Recognizing a loop-rich surface on a CoA-binding protein

A surface built largely from loops poses a mixed chemical problem. Its exposed backbone carbonyls and charged side chains give up water only at a cost, while its nonpolar rings benefit from being covered. The site here, on a CoA-binding protein from a Candidatus Bathyarchaeota archaeon, has all these features, and the binder is a nanobody. Nothing is measured in a laboratory: the structures are models, and each effect is judged by computation.

Target sequence: MLKLNQNNLEEILTTCKTVAIVGVSRNPSKDSYRVAEYLKKQAFYIVPINPFVDEVLGEKSYGSLLDIPAEVQETIKIVDVFRPSDDVPSIVEQGIQLKKLHGVLKVVWMQLGIVNEQAAEKARNAGLTVVMDKCMMQEHQHLFGSQ

Starting nanobody: QVQLQESGGGLVQAGGSLTLSCAVSGLTPSITYLGWFRQAPGKEREFVAAIQISNGILYYTDSVKGRFTISRDNAKNTVFLQMNSLKPEDTAVYYCAAIGFIRGRSSRSTERYRYWGQGTQVTVSS

The two are predicted to dock like this:
């Protein structure tokens, strides 16, 4: 079983700058909003996925990964998941479809408290890197934040 | 074409329960979510709960988790919102909603559209 190390996370966060954020909230007090806001300030391009709001942080929100226009889909390197662990399999299936369609998606990232090993294995078998139970903001701050 | 008719609203004391119903007709394949929004006086309409039609995944806004349950009777095309442990801040007009996504003329866009019922008033007294 391969474990991601600090150099692998650093490479991901340096080279994968377009992130679809599934389950992102419009509410500034929620972790998903704060992480999305942080990433946008760090020059990531965010693509919000929330079927129930029109925009998050000035970016159009889409109903699902597959509802994103194709020319945007082909830029997405990371699928960042802020949904309950039981919802992850459906999201991973859509991520696998994005990789099959465009060949660009590299990473499925499950945020803190979100773990689904069966979905993770399916994603890995499709050639995706999986990060589980980690916050993209915290890992980015750890690796690149001022000391 | 898509028609939504809410029922079940009313006056209830804090801590009480209420079940809202929505009769749905005219669904098209592009409708992917059925659910509930609400609008309190002086506020914008906000999301409450939804069911994704294709897979049954449920969505709730944080303030109603553990208190509200959304469900659907597929045979009768009826969506329900069971509201328990009601609070005065739940007072609002509740709208049944159908949400769809249609790909535009080019592959460059997918447009969200929404259908609404006329709404049903829920008033929670303290």
């Amino acid at each position: 079983m391969l474990k991601l190390n600090q150099n692998n996370l650093e490479e991901i966060l340096t080279t994968c700058k377009t992130v679809a954020i599934v389950g992102v909230s419009r509410n500034p007090s929620k972790d998903s909003y704060r992480v999305a806001e942080y990433l946008k300030k760090q020059a990531f391009y965010i693509v919000p996925i929330n079927p129930f709001v029109d925009e998050v942080l000035g970016e159009k929100s889409y109903g699902s990964l597959l509802d994103i226009p194709a020319e945007v889909q082909e830029t997405i390197k990371i699928v960042d998941v802020f949904r309950p662990s039981d919802d992850v399999p459906s999201i991973v299936e859509q991520g696998i479809q994005l990789k099959k369609l465009h060949g660009v998606l590299k990473v499925v990232w499950m945020q803190l408290g979100i773990v689904n090993e069966q979905a993770a294995e399916k994603a890995r078998n499709a050639g995706l890197t999986v990060v589980m139970d980690k916050c993209m903001m915290q890992e980015h701050q750890h690796l690149f934040g001022s000391q | 074409q898509v028609q939504l008719q809410e029922s079940g609203g009313g006056l209830v004391q804090a801590g009480g329960s209420l079940t809202l119903s929505c009769a749905v007709s005219g669904l098209t394949p592009s409708i992917t979510y059925l659910g509930w929004f609400r609008q309190a006086p002086g506020k914008e309409r906000e999301f409450v709960a939804a069911i994704q039609i294709s897979n049954g995944i449920l969505y709730y806004t944080d303030s109603v988790k553990g208190r509200f349950t959304i469900s659907r009777d597929n045979a009768k095309n009826t969506v329900f919102l069971q509201m328990n442990s009601l609070k005065p801040e739940d007072t609002a007009v509740y709208y049944c909603a159908a949400i769809g996504f249609i790909r535009g003329r080019s592959s460059r866009s997918t447009e969200r559209y929404r259908y609404w019922g006329q709404g049903t008033q829920v008033t929670v007294s303290s």

Numbering runs sequentially along each chain, without an antibody scheme. Initially, the binder's Y33, F47, A50, Y59 and I99 surround target F52, while its CDR3 loop reaches from target N50 to E71. All changes are in the binder, and each step is compared with the reference, the best design so far.

Step 1, L58K + R108E + T110G, is predicted to be severely damaging. In CDR2, position 58 loses its backbone hydrogen bond to target R83. In CDR3, charge reversal at 108 removes a salt bridge to target E71, and glycine at 110 gives up threonine's hold on target K60 and D67. Binder R103 gains a hydrogen bond to the backbone of target L66, and S109 settles against target P69, apparently without compensating.

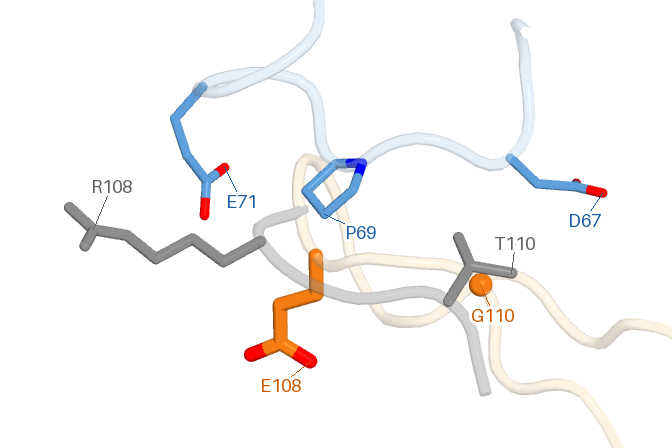
T110G and R108E near target D67, P69 and E71, with old side chains gray, new ones orange and target residues blue. Here and below, any dashes link polar atoms that lie close in one sampled model; the text follows the consensus of the predictions, so the two can differ.

Step 2, Y33L + T110E, gives a much poorer predicted binder, with no reliable docking arrangement. Y33, in CDR1, had rested on target P51 and F52 and hydrogen-bonded to the backbone of target G63. Leucine has neither ring nor hydroxyl, and glutamate at 110 would bring negative charge close to target D67. Either could be responsible.

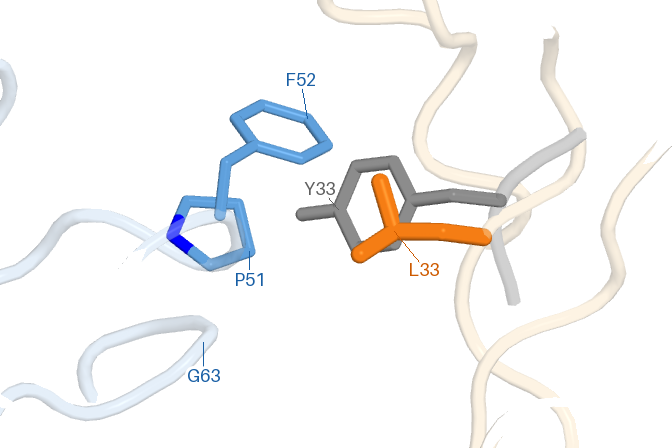
Y33L beside target P51, F52 and G63.

In step 3, Y33F + I99F is predicted to be damaging. Both phenylalanines lie against target P51 and F52, and binder F101 and T110 gain packing. However, the tyrosine's bond to target G63 disappears, as do those from binder R112 to the backbone of target N50 and P51. The added nonpolar contact seems not to repay these polar losses.

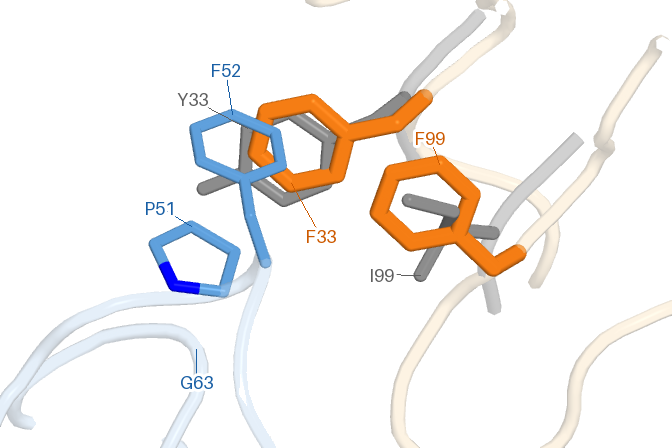
Y33F and I99F with target P51, F52 and G63.

Step 4 combines Y59D + S107G + T110Y and is predicted to be highly damaging, leaving the pose uncertain. Aspartate replaces a CDR2 ring that covered target F52 and R83. Glycine may loosen the backbone that bonded to target A70, and tyrosine may crowd target D67.

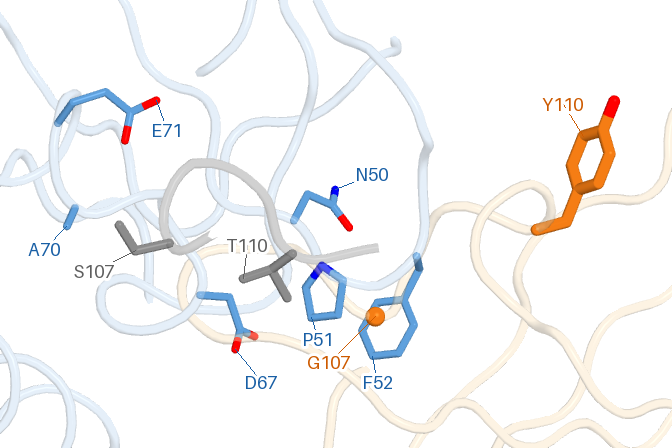
T110Y and S107G laid onto the reference pose, with target D67, A70 and E71.

With I57A + Y59N + R112I, step 5 yields a far poorer predicted binder that the model cannot place convincingly. I57 only grazed the target, but Y59 again loses its ring. R112 had donated hydrogen bonds to the backbone of target N50, P51, V53 and S61 while pairing with D54. An isoleucine side chain can do none of this.

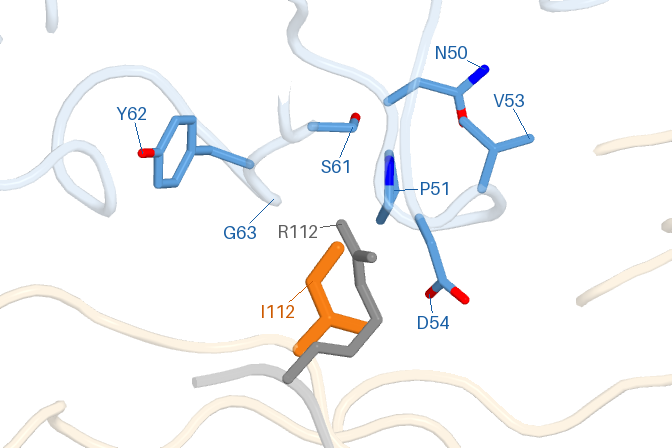
R112I among target N50, P51, V53, D54 and S61.

Step 6, Y59H + F101H + R103H, is predicted to be very damaging, and no dependable complex emerges. Binder R103 had made little contact, whereas Y59 lay on target F52 and R83, and F101 on target P51, G63 and D67. Histidine, smaller and more polar, may cover those patches less well.

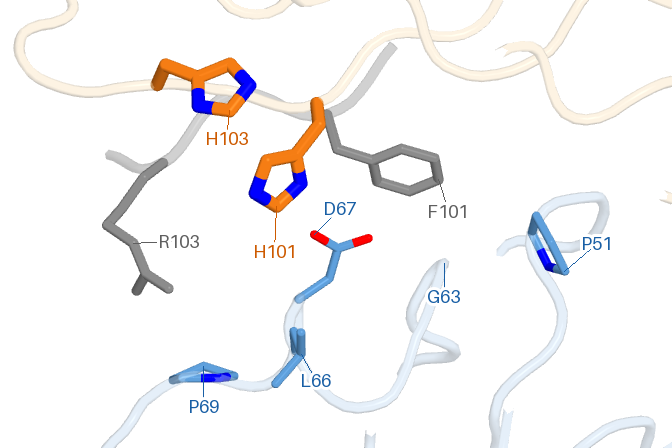
F101H and R103H laid onto the reference pose, with target P51, G63, D67 and P69.

For step 7, R108W + R112K, the result is a much poorer predicted binder without a settled pose. Tryptophan cannot form the salt bridge to target E71. Lysine keeps the charge at 112, but its single ammonium group probably cannot span the carbonyls reached by arginine's broad, flat guanidinium.

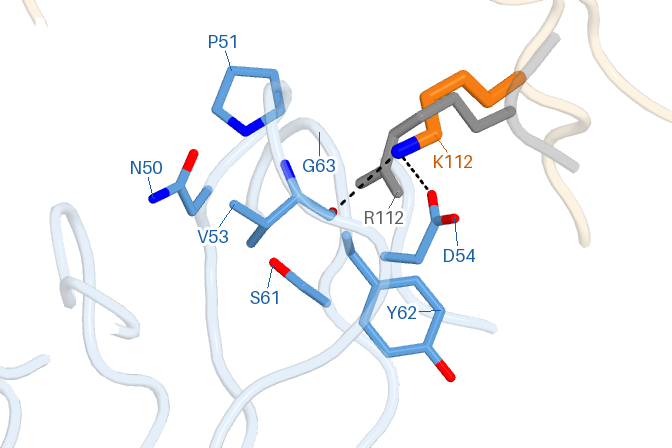
R112K with target N50, P51, V53, D54 and S61.

Step 8, A50I + Y59I + R108N, is predicted to be strongly damaging, again with uncertain docking. Binder A50 and Y59 both touched target F52, so branched side chains there may distort the pocket that receives its ring. Asparagine also removes the charge that paired with target E71.

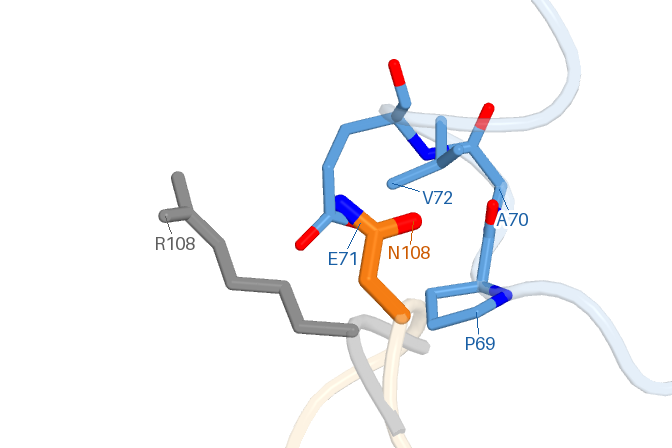
R108N laid onto the reference pose, near target P69, A70 and E71.

In step 9, R108G + T110A is predicted to be advantageous. The salt bridge to target E71 goes, as does the bond from position 110 to target K60, but alanine still packs on target D67 and forms a backbone-to-backbone hydrogen bond with it. Binder R103 now engages target L66 and D67, S109 meets target P69, and framework E44 pairs with target R26. Smaller side chains may let CDR3 seat differently. Some of these gains also appeared in step 1, so they alone do not explain the outcome. Both changes enter the reference.

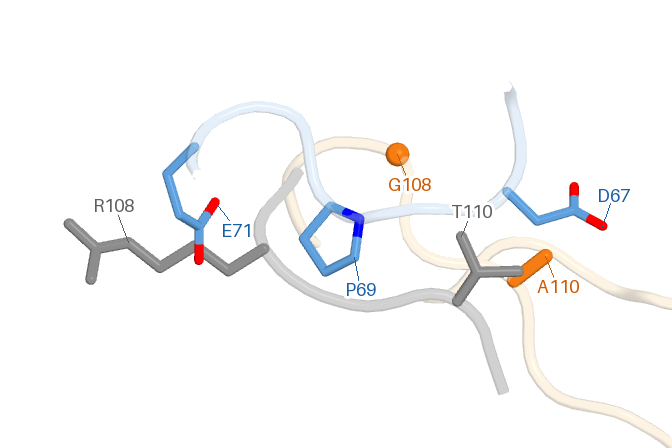
T110A and R108G near target D67, P69 and E71.

Step 10, F101Y + R112Y + R114Y, makes a far poorer predicted binder with no trustworthy pose. Both arginines had formed salt bridges to target D54, which tyrosines cannot do, and the backbone bonds of R112 are also at stake. The hydroxyl added at 101, near target P51 and G63, cannot be judged separately.

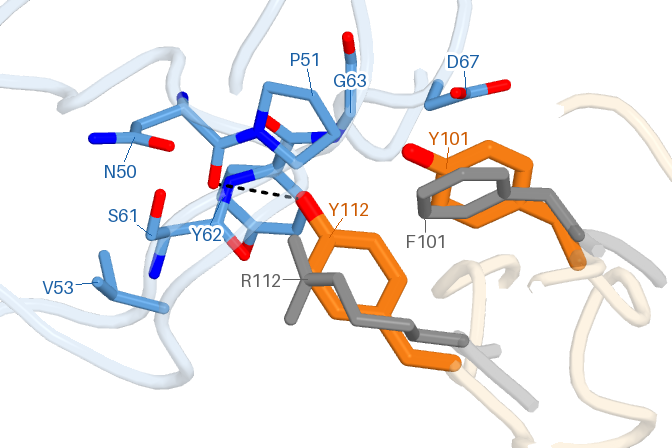
R112Y and F101Y with target N50, P51, V53, S61 and G63.

The pair R103Q + R112K in step 11 is predicted to be severely damaging. Lysine still reaches target D54 and the backbone of P51 and V53, but misses N50 and S61. Glutamine at 103 loses the bond to target L66 and the salt bridge to D67. Keeping a positive charge at 112 thus preserves only part of the network.

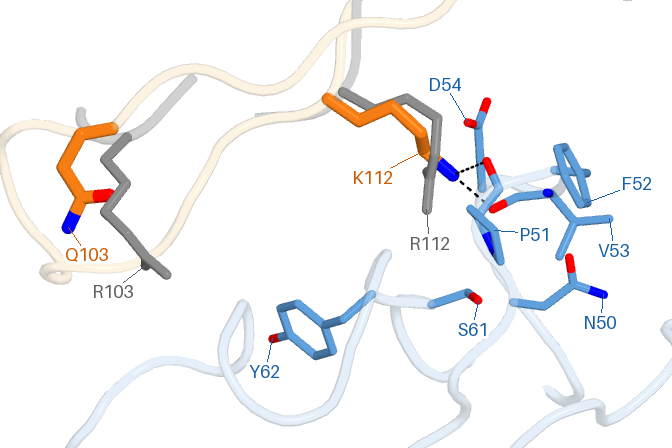
R112K and R103Q, with target N50, P51, V53, D54 and S61.

Step 12, I57N + R103L, gives a poorer predicted binder. Position 57 only brushes the target near D87 and S90, before and after. Leucine at 103 can neither donate a hydrogen bond to target L66 nor pair with D67, which makes it the likelier cause.

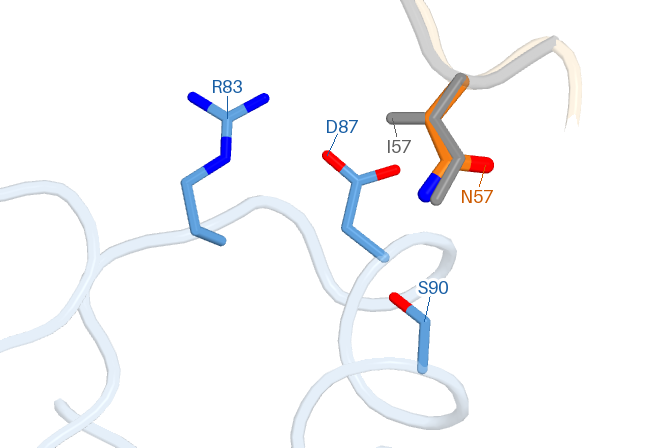
I57N near target R83, D87 and S90.

Step 13, G104N + R114W, produces a better predicted binder. Position 104 makes no lasting contact as either residue. Tryptophan at 114 trades a salt bridge with target D54 for a hydrogen bond to it, and packs against both D54 and F52. An indole offers a donor and a broad nonpolar face, which plausibly suits this junction, although an indirect effect of N104 remains possible. Both changes are carried forward.

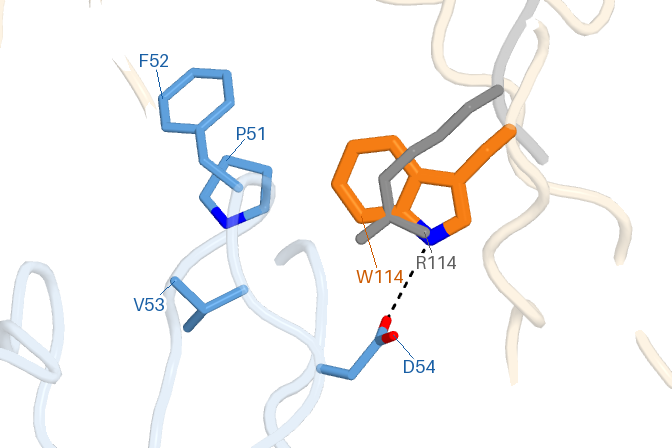
R114W beside target P51, F52, V53 and D54.

In step 14, I57N + S107T + S109G is predicted to be advantageous. Threonine keeps the backbone hydrogen bond to target A70 and adds packing on P69, while glycine at 109 largely withdraws from that proline. The contact seems to pass from one binder residue to the other, though this does not fully explain the gain. N57 stays clear of the target, and its presence here supports suspecting R103L in step 12. All three changes join the reference.

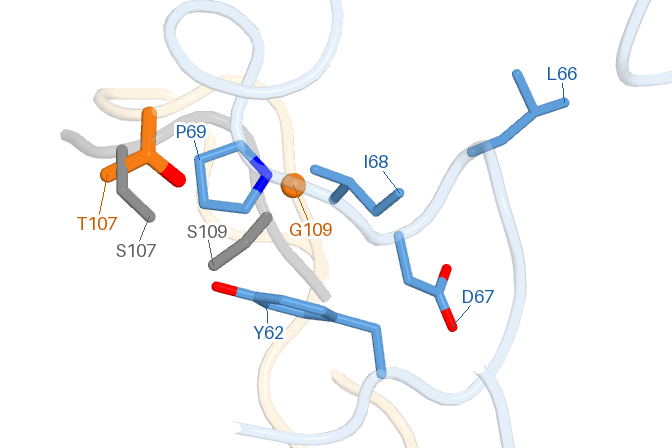
S109G and S107T with target D67, I68 and P69.

Step 15, A110Y + R112F, is predicted to be highly damaging, and the model finds no convincing pose. Tyrosine puts bulk where alanine fitted against target D67. Phenylalanine has neither the donors nor the charge with which R112 held target N50, V53, S61 and D54.

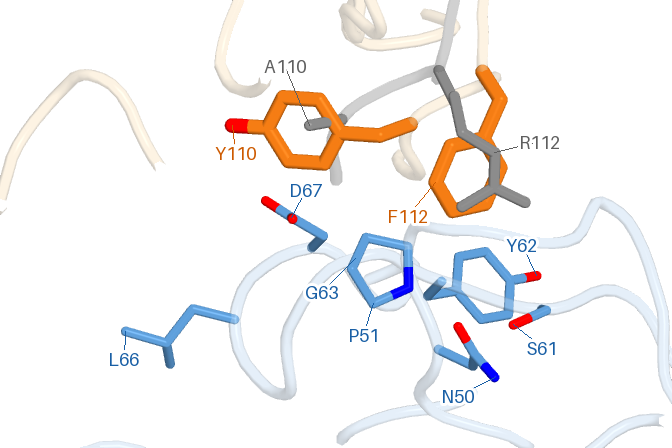
R112F and A110Y with target N50, P51, S61 and D67.

The best design is that of step 14, carrying I57N + G104N + S107T + R108G + S109G + T110A + R114W. It is a far better predicted binder than the start, with a confidently modelled interface.

Final nanobody: QVQLQESGGGLVQAGGSLTLSCAVSGLTPSITYLGWFRQAPGKEREFVAAIQISNGNLYYTDSVKGRFTISRDNAKNTVFLQMNSLKPEDTAVYYCAAIGFIRNRSTGGAERYWYWGQGTQVTVSS

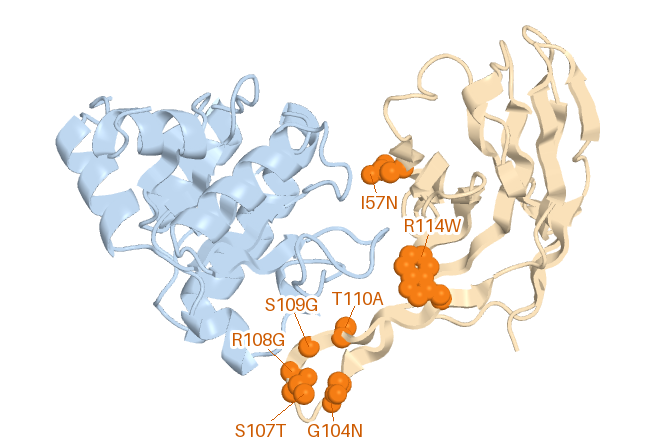
The final complex, with the target pale blue, the binder pale orange and side chains that differ from the start as orange spheres.

The predictions favor a largely aromatic enclosure for target F52, formed by binder Y33, F37, F47, A50, Y59, I99 and W114, with F101 covering neighbouring target P51. They also favor arginine at 112, for the target's backbone carbonyls and D54, and at 103, for target L66 and D67. Along target D67 to A70, they favor compact residues and backbone pairing: T107, G108, G109 and A110. Binder E44, D62 and E111 supply acidic partners for target R26, K30 and K60, respectively, although these positions are never varied.

Because the changes always come in groups, the cautions are inferences. The predictions argue against replacing binder R112, even with lysine, against altering Y33 or Y59, against removing the charge at 103, and against a bulky or acidic side chain at 110.